Reshaping a nanobody against a DUF3303 protein

The target is a DUF3303 domain-containing protein from Chromatiales: MKYLITISSRIGTEVPKPNDPPKLFAAVQAWNQLGLDEGRFDCVYGFSAGRGGVSIVNADSHEDLMRILRSSPMYHFANYDIQSLCDINTFWDIHLEAIS

The starting binder is a nanobody of 116 residues: EVKLVESGGGLVQPGGSLRLSCAASGSTFPLVVMGWYRQTPGKQRDLVADIYLEVLENYGDSVKGRFTISRDNTKNTVYLQMNSLKPEDTAVYYCYGYDSYDRDYWGQGTQVTVSS

Backbone model:
Amino acid sequence: MKYLITISSRIGTEVPKPNDPPKLFAAVQAWNQLGLDEGRFDCVYGFSAGRGGVSIVNADSHEDLMRILRSSPMYHFANYDIQSLCDINTFWDIHLEAIS
Amino acid sequence: EVKLVESGGGLVQPGGSLRLSCAASGSTFPLVVMGWYRQTPGKQRDLVADIYLEVLENYGDSVKGRFTISRDNTKNTVYLQMNSLKPEDTAVYYCYGYDSYDRDYWGQGTQVTVSS
């Protein structure tokens, strides 16, 4: 199953702040690359204006998705907006069937 | 299935050094966290050190400055260099692993004994 994950950073809104931001950000970068390499993420992009990003995550269940997100070094510093995705061709097949 | 295999334990005199190794098998990708816990009889396991991928290291207060954790993700292996060993470091040392799905893994443990 595919999920659109929109991530917004809470850094700068929470106290206490991360202990070592450069190392934290490097760990997030490495975690993202690991997910891309494993096929766990289809894509990962940051917002050009900062403070967040977006990814498409492959998970076998909502519970697996929860576990994947918890493994991120950013988990305690982020809010997640989660949207389930379906195949776009199947989406149109179903809608076309419904109006025939 | 992930398996953790420790090596490098043994008997050493106070002030001596040991290097522990732990290799993870059964995973095609690096574990997210690898590390070491230790346990003495009748007590719970205490964190000695862990490392997030190759970047973020954490140490227990009693070992800071004496122990160094490192890992080689190409070999899926974590190392613990233990210097200036004290009798208080005597324990069973367990390899710890954590994957991208929030699952924990434990080795069988290796005995470290610091005694004159």
């Amino acid at each position: 199953m595919k999920y659109l994950i929109t991530i917004s950073s809470r850094i700068g809104t929470e106290v206490p702040k991360p202990n070592d931001p450069p190392k934290l950000f490097a760990a997030v970068q490495a975690w993202n690359q690991l997910g891309l390499d494993e096929g766990r993420f289809d894509c990962v992009y940051g917002f050009s204006a900062g403070r967040g990003g977006v990814s498409i995550v492959n998970a076998d269940s909502h519970e697996d998705l929860m576990r994947i997100l918890r493994s991120s070094p950013m988990y305690h510093f982020a809010n997640y907006d989660i949207q389930s995705l379906c195949d776009i061709n199947t989406f149109w097949d179903i809608h076309l069937e419904a109006i025939s | 299935e992930v398996k953790l295999v420790e090596s490098g334990g043994g008997l050493v005199q106070p002030g001596g050094s040991l290097r522990l190794s732990c290799a993870a098998s059964g995973s095609t990708f690096p574990l997210v966290v690898m590390g070491w816990y230790r346990q003495t009889p009748g007590k719970q396991r205490d964190l000695v050190a862990d490392i997030y991928l190759e970047v973020l290291e954490n140490y227990g207060d009693s070992v800071k400055g004496r122990f160094t954790i490192s890992r080689d993700n190409t070999k899926n292996t974590v190392y613990l260099q233990m210097n200036s060993l004290k009798p208080e470091d005597t324990a069973v040392y367990y390899c710890y692993g954590y994957d991208s799905y929030d699952r924990d893994y434990w080795g069988q443990g290796t005995q470290v004994t610091v005694s004159s």

The site is mostly helical. One stretch of the target, Lys23 to Glu38, offers small alanines and hydrophobic Trp31 and Leu34 to the nanobody's CDR1 and CDR2 loops. Another, Asp64 to Pro73, is more charged and, along with Arg40, mainly meets CDR3. Residues are numbered sequentially along each chain, not by an antibody scheme. Every structure and binding effect described here is a computational prediction, not a measurement.

What happens with tryptophan in place of the binder's Tyr52 and phenylalanine in place of Leu53? The tyrosine touches target Ala27, Trp31 and Pro73 and hydrogen-bonds to the Ser71 backbone, while the leucine rests on Ala30. This mutant underperforms the start in silico. It cannot be placed reliably, so the cause is unclear.

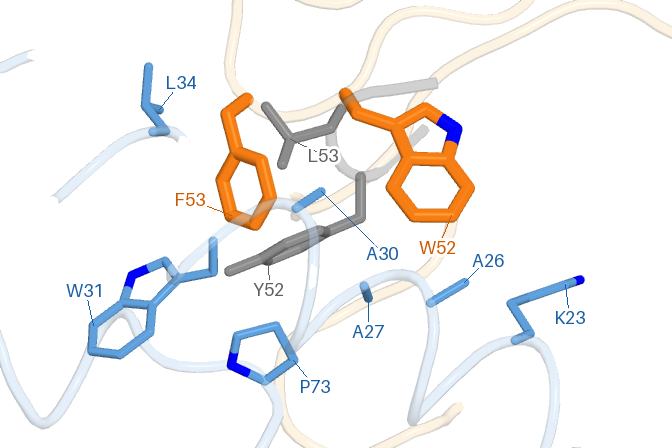
Phe53 and Trp52 near target Ala27, Ala30, Trp31 and Pro73, with old side chains gray, new ones orange and target residues blue. Throughout, dashed lines are the polar contacts of just the one model drawn; the description keeps to bonds found in a majority of the models.

How about aspartate in place of both Tyr98 and Ser100, with tyrosine in place of Asp102? Tyr98 contacts target Ser71, Ser100 hydrogen-bonds to Arg40 and Ser71, and Asp102 lies against Arg67 and pairs with Arg70. The changes are predicted to impair binding. No dependable pose emerges, though giving up a salt bridge may contribute.

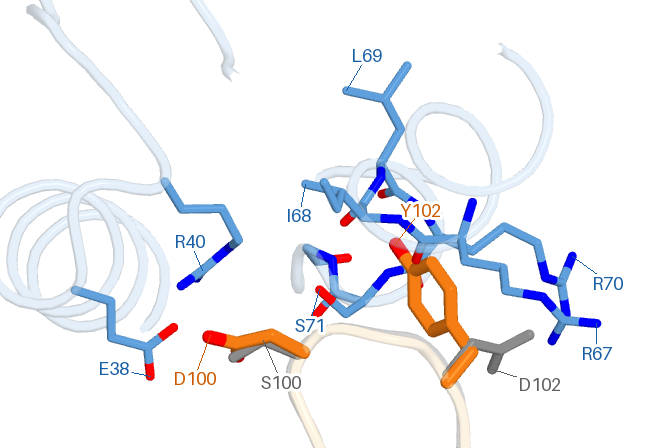
Tyr102 and Asp100, overlaid on the earlier pose, near target Arg40, Arg67 and Arg70.

What of valine in place of Pro30, tryptophan in place of Leu53 and threonine in place of Tyr101? The originals meet target Leu34, Ala30 and Ile68, respectively. A weaker binder is expected, and its position is too uncertain to blame any one change.

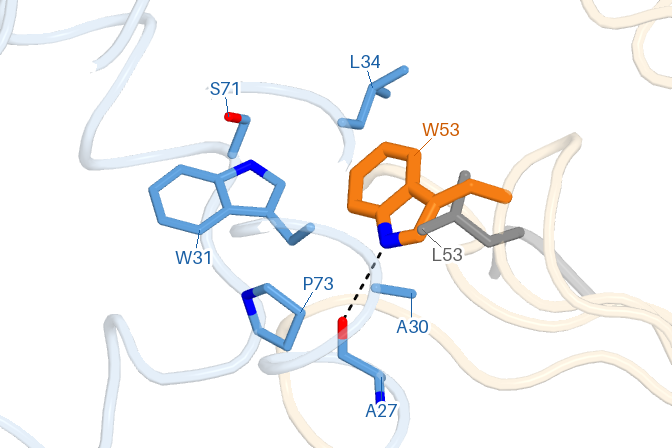
Tryptophan at 53 near target Ala27, Ala30, Trp31 and Leu34.

Suppose valine in place of Pro30 comes with isoleucine in place of Leu53 and alanine in place of Ser100? These positions touch target Leu34, Ala30, and Arg40 and Ser71. The trio is predicted to destabilize the complex. The pose is unresolved, but alanine lacks the hydroxyl that bonds to Arg40, a possible cost.

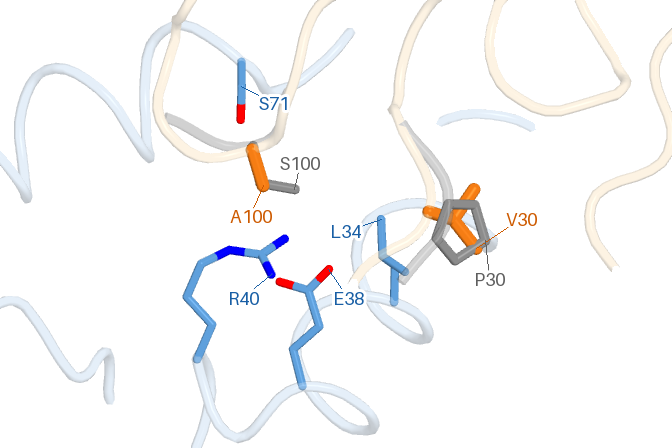
Ala100 and Val30, overlaid on the earlier pose, near target Leu34, Arg40 and Ser71.

What does tryptophan in place of Tyr52 do alongside isoleucine in place of Val55? Tyr52 sits among target Ala27, Trp31, Ser71 and Pro73, and Val55 leans on Lys23 and Ala26. The pair underperforms in silico, with no trustworthy structure to explain why.

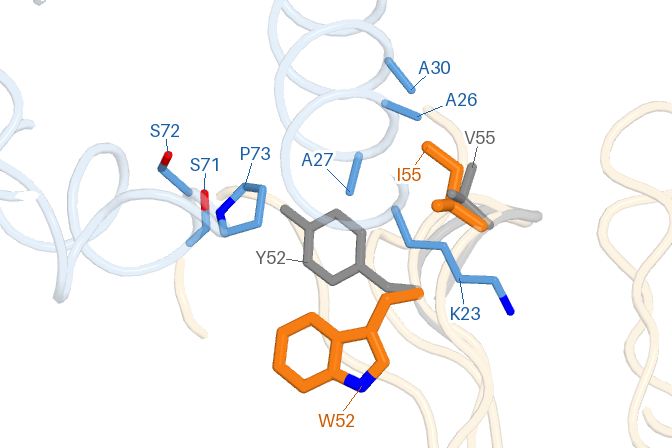
Trp52 and Ile55, overlaid on the earlier pose, near target Lys23, Ala26 and Pro73.

And proline in place of Val55, with phenylalanine in place of Tyr101? The valine contacts target Lys23 and Ala26, and the tyrosine Ile68. This mutant is expected to be a weaker binder. Proline might strain CDR2, but with the pose unsettled that is a guess.

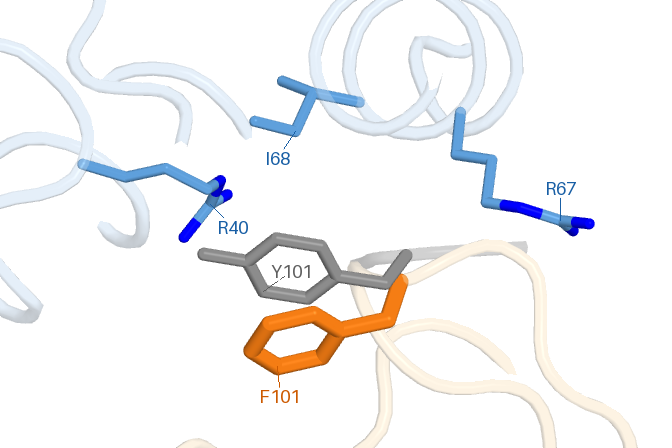
Phe101, overlaid on the earlier pose, near target Arg40, Arg67 and Ile68.

How does the binder take leucine in place of Val32, serine in place of Leu53, phenylalanine in place of Leu56 and glycine in place of Asp99? Val32 grazes target Leu34 and Ser71, Asp99 grazes Ser71, and the leucines meet Ala30 and Lys23. Binding is predicted to suffer, and the start remains the best design so far. The placement is doubtful, although serine plausibly offers too little to a hydrophobic patch.

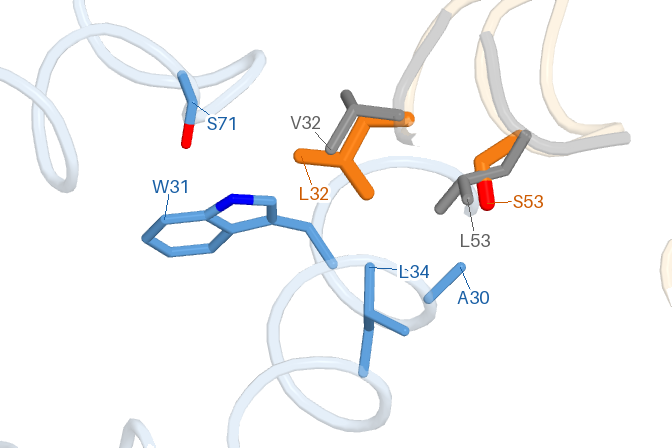
Leu32 and Ser53, overlaid on the earlier pose, near target Ala30, Trp31 and Leu34.

What comes of phenylalanine in place of Leu53, glycine in place of Asp102 and phenylalanine in place of Arg103? Leu53 rests on target Ala30, Asp102 engages Arg67 and Arg70, and Arg103 has no lasting contact. This mutant is expected to be a much stronger binder and becomes the best design so far.

The pose shifts. Phe53 spreads across target Ala27, Ala30, Trp31 and Leu34, where the small alanines probably leave room for a ring. Binder Val32 reaches Trp31 and Leu56 reaches Leu24 and Ala27, while Tyr52 leaves Ala27. Gly102 only skims the arginines, and Phe103 has no steady partner. Since Phe53 also appeared in an earlier losing mutant, the credit belongs to the combination.

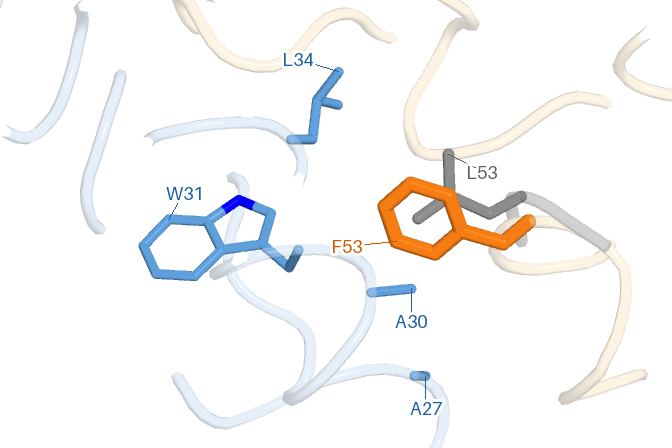
Phenylalanine at 53 beside target Ala27, Ala30, Trp31 and Leu34.

On that background, what about tyrosine in place of Phe29, lysine in place of Val33, tryptophan in place of Tyr52 and leucine in place of Tyr98? Phe29 contacts target Leu34, Asp37 and Glu38, Val33 has no steady contact, Tyr52 touches Pro73, and Tyr98 touches Ser71. The set is predicted to stabilize the complex, and all four changes are kept.

Trp52 covers target Ser71, Ser72 and Pro73, while Tyr29 and Lys33 hold no contact and Leu98 makes only faint ones. The backbones of binder Ser100 and Gly102 gain hydrogen bonds to Arg40 and Arg67. The broad indole may suit this loop, but its earlier losses suggest that context matters.

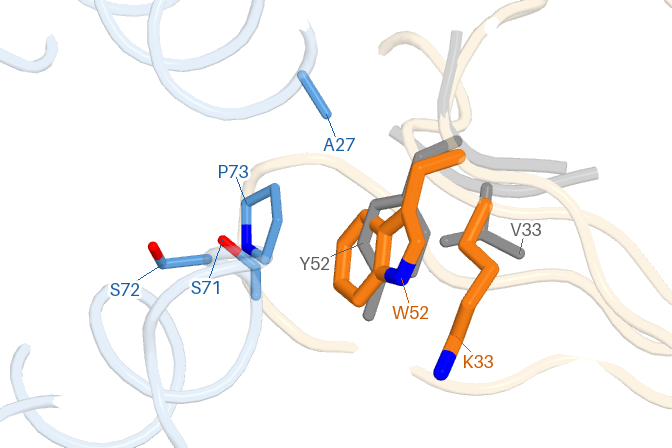
Trp52 and Lys33, with target Ala27, Ser71, Ser72 and Pro73.

What follows from tryptophan in place of Gly102 and aspartate in place of Phe103? In the best design so far, the glycine's backbone hydrogen-bonds to target Arg67 and Arg70, and Phe103 has settled against Arg67. A far weaker binder is expected, with no reliable pose. Such a close backbone approach may leave little room for a side chain.

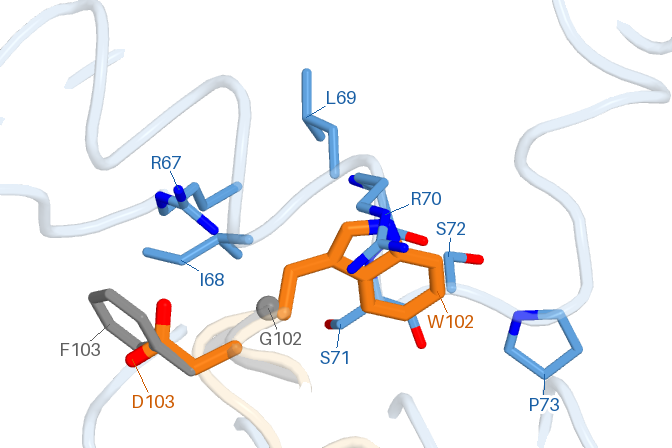
Trp102 and Asp103, overlaid on the earlier pose, near target Arg67 and Arg70.

How do glutamate in place of Leu56, serine in place of Tyr96 and leucine in place of Gly102 fare? Leu56 lies on target Lys23 and Leu24, Tyr96 brushes Arg70, and Gly102 bonds to Arg67 and Arg70. They are predicted to impair binding severely. The structure is uncertain, but crowding at 102 is again a suspect, as is a charge beside Leu24.

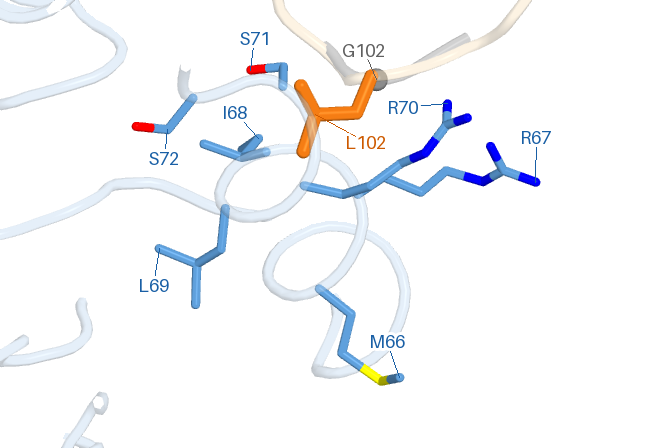
Leu102, overlaid on the earlier pose, near target Arg67, Arg70 and Ser71.

What about tryptophan in place of both Val32 and Phe103? The valine lightly touches target Trp31, Leu34 and Ser71, and the phenylalanine lies against Arg67. This mutant underperforms badly in silico. Trp32 reaches Ala30, Trp31 and Pro73 and bonds to the Ser71 backbone, and Trp103 stays on Arg67. However, binder Pro30 loses Leu34 and Glu38, and Phe53 loses Ala27, so the added bulk may displace its neighbours.

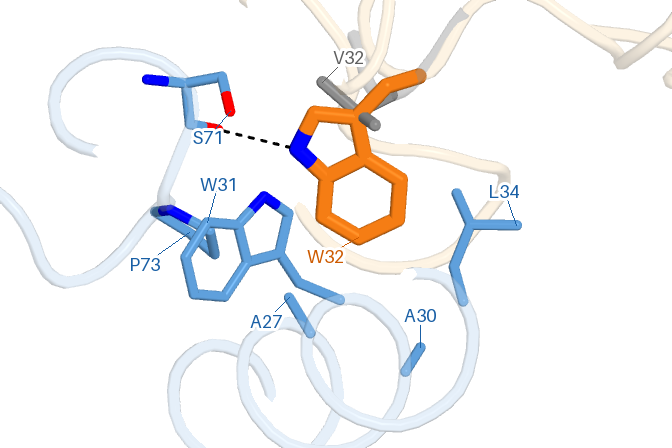
Tryptophan at 32 among target Ala30, Trp31, Ser71 and Pro73.

Where do tryptophan in place of Phe53, asparagine in place of Tyr101, aspartate in place of Gly102 and threonine in place of Asp104 lead? Phe53 covers target Ala27, Ala30 and Trp31, Tyr101 meets Arg40 and Ile68, Gly102 bonds to Arg67 and Arg70, and Asp104 pairs with Arg70. The changes are predicted to destabilize the complex greatly. No convincing pose remains, and with so much disturbed the blame cannot be divided.

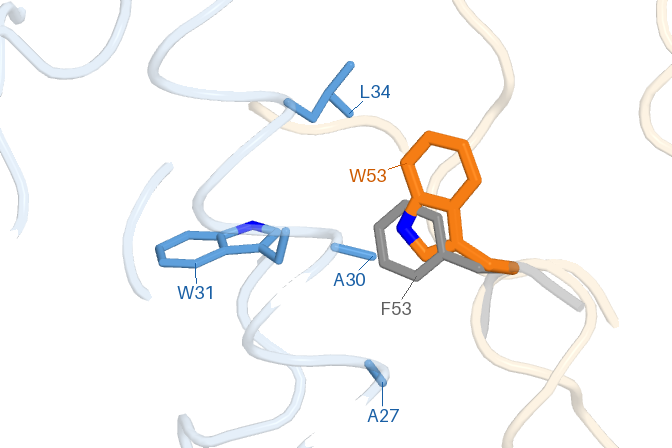
Trp53, overlaid on the earlier pose, near target Ala27, Ala30, Trp31 and Leu34.

What is the effect of aspartate in place of Glu57, arginine in place of Asn58, alanine in place of Tyr96 and threonine in place of Ser100? Glu57 pairs with target Lys23, Asn58 and Tyr96 graze Asn19 and Arg70, and Ser100 hydrogen-bonds to Glu38, Arg40 and Ser71. The result is expected to be a weaker binder. Asp57 keeps the salt bridge, but Arg58 and Ala96 find no partner. Thr100 holds Arg40 and Ser71 but not Glu38, and binder Pro30 leaves Leu34 and Glu38. Those losses may outweigh small gains elsewhere.

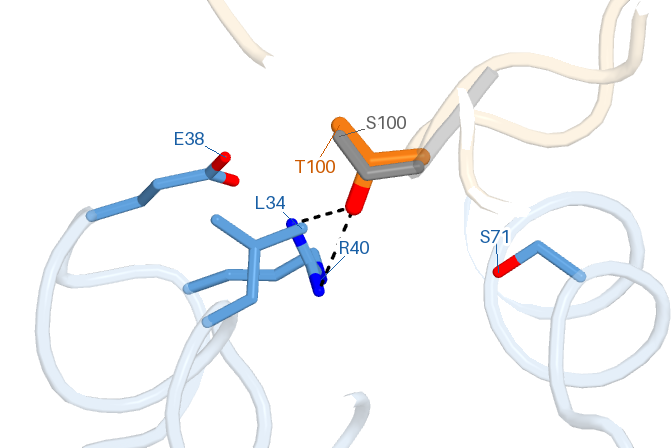
Threonine at 100 near target Glu38, Arg40 and Ser71.

What happens with isoleucine in place of Val55 and arginine in place of Tyr101? The valine now touches target Ala27, and the tyrosine Arg40 and Ile68. This pair is predicted to improve binding and is carried forward.

Ile55 extends over target Lys23, Ala26 and Ala27, and Arg101 forms salt bridges with Asp60 and Asp64, although binder Ser100 loses its backbone bond to Arg40. A long, positive side chain seems well matched to that acidic pair, but neither change is tested alone.

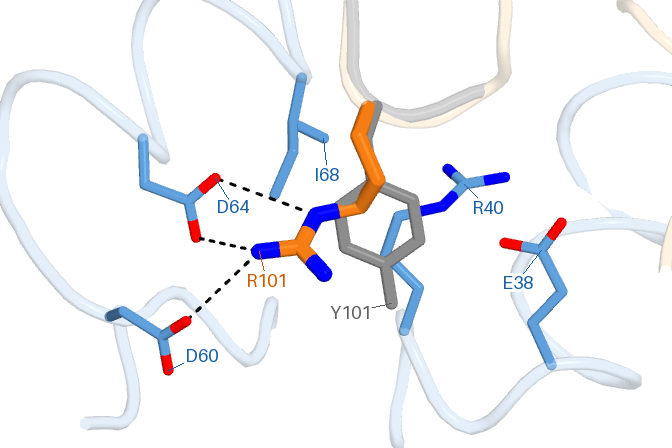
Arginine at 101 with target Asp60, Asp64, Arg40 and Ile68.

How about aspartate in place of Trp52, glutamine in place of Asp99, tryptophan in place of Arg101 and tyrosine in place of Phe103? Trp52 covers target Ser71 to Pro73, Asp99 skims Ser71, Arg101 pairs with Asp60 and Asp64, and Phe103 rests on Arg67. The mutant underperforms the best design so far in silico. Tyr103 adds a hydrogen bond to Asp64, and Trp101 meets Arg40 and Ile68. But the salt bridges are gone and Asp52 hardly reaches the target, which probably costs more.

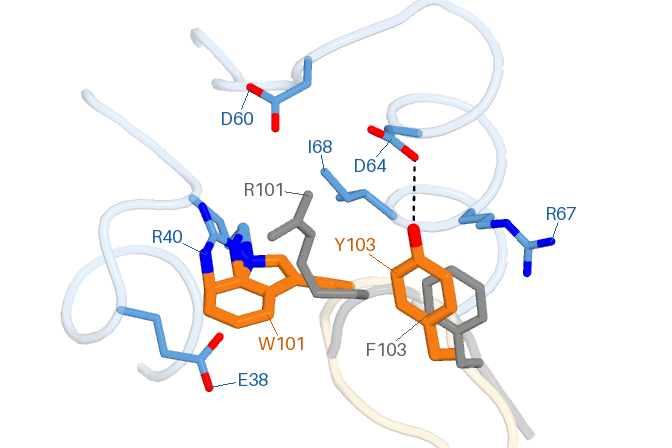
Trp101 and Tyr103 near target Arg40, Asp64, Arg67 and Ile68.

What of methionine in place of Phe53, phenylalanine in place of Tyr96, leucine in place of Arg101 and glutamine in place of Asp104? Phe53 lies on target Ala27, Ala30 and Trp31, Tyr96 brushes Arg70, Arg101 pairs with Asp60 and Asp64, and Asp104 with Arg70. These changes are predicted to impair binding. Met53 keeps the patch and adds Leu34, so the likelier cause lies in CDR3, where the salt bridges vanish along with Gly102's bond to Arg67.

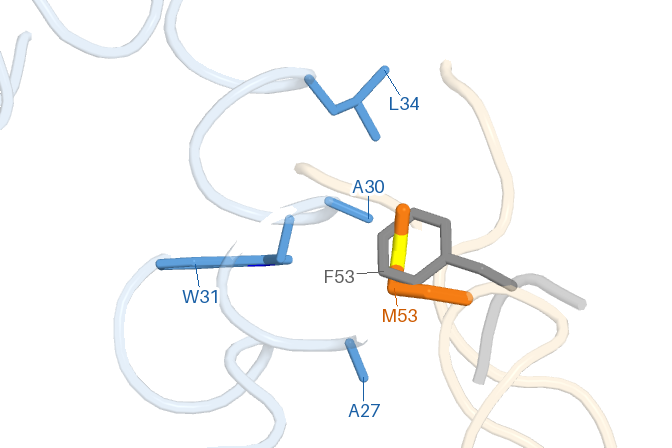
Methionine at 53 beside target Ala27, Ala30, Trp31 and Leu34.

And leucine in place of Phe53, proline in place of Leu56 and glutamate in place of Asp99? Phe53 contacts target Ala27, Ala30 and Trp31, Leu56 contacts Lys23 and Leu24, and Asp99 grazes Ser71. This mutant is expected to be a much weaker binder. Leu53 reaches only Ala30 and Leu34, Pro56 loses Leu24, and Glu99 still just grazes Ser71. Thinner hydrophobic coverage of the helix is the likely reason.

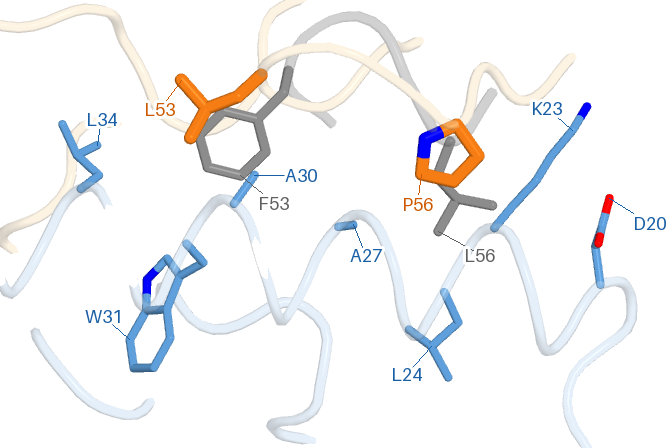
Leu53 and Pro56 near target Lys23, Leu24, Ala30 and Leu34.

The best design overall carries Tyr29, Lys33, Trp52, Phe53, Ile55, Leu98, Arg101, Gly102 and Phe103. It far outperforms the start in silico, and its interface is modelled with confidence: EVKLVESGGGLVQPGGSLRLSCAASGSTYPLVKMGWYRQTPGKQRDLVADIWFEILENYGDSVKGRFTISRDNTKNTVYLQMNSLKPEDTAVYYCYGLDSRGFDYWGQGTQVTVSS

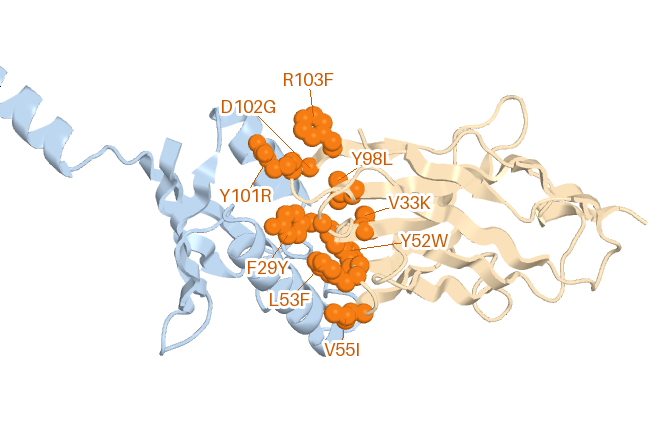
The final complex, with the target pale blue, the binder pale orange and side chains that differ from the start as orange spheres.

Against this target, the predictions favor a hydrophobic CDR2. That means tryptophan at 52 over target Ser71 to Pro73, phenylalanine at 53 over Ala27, Ala30 and Trp31, and aliphatic side chains at 55 and 56 along Lys23 to Ala27. In CDR1, Pro30 adds a contact with target Leu34.

In CDR3 they favor polar and charged matches: serine at 100 for target Glu38 and Ser71, arginine at 101 for Asp60 and Asp64, and aspartate at 104 for Arg70. Glycine at 102 brings the backbone close to target Arg67, with a ring at 103 alongside.

They argue against bulk at binder positions 32 and 102, trimming the hydrophobic side chains of CDR2, and neutralizing 101 or 104. Every change was made in company, and Trp52, Phe53 and Ile55 each appear in both losing and winning mutants, so these preferences apply to the interface as a whole.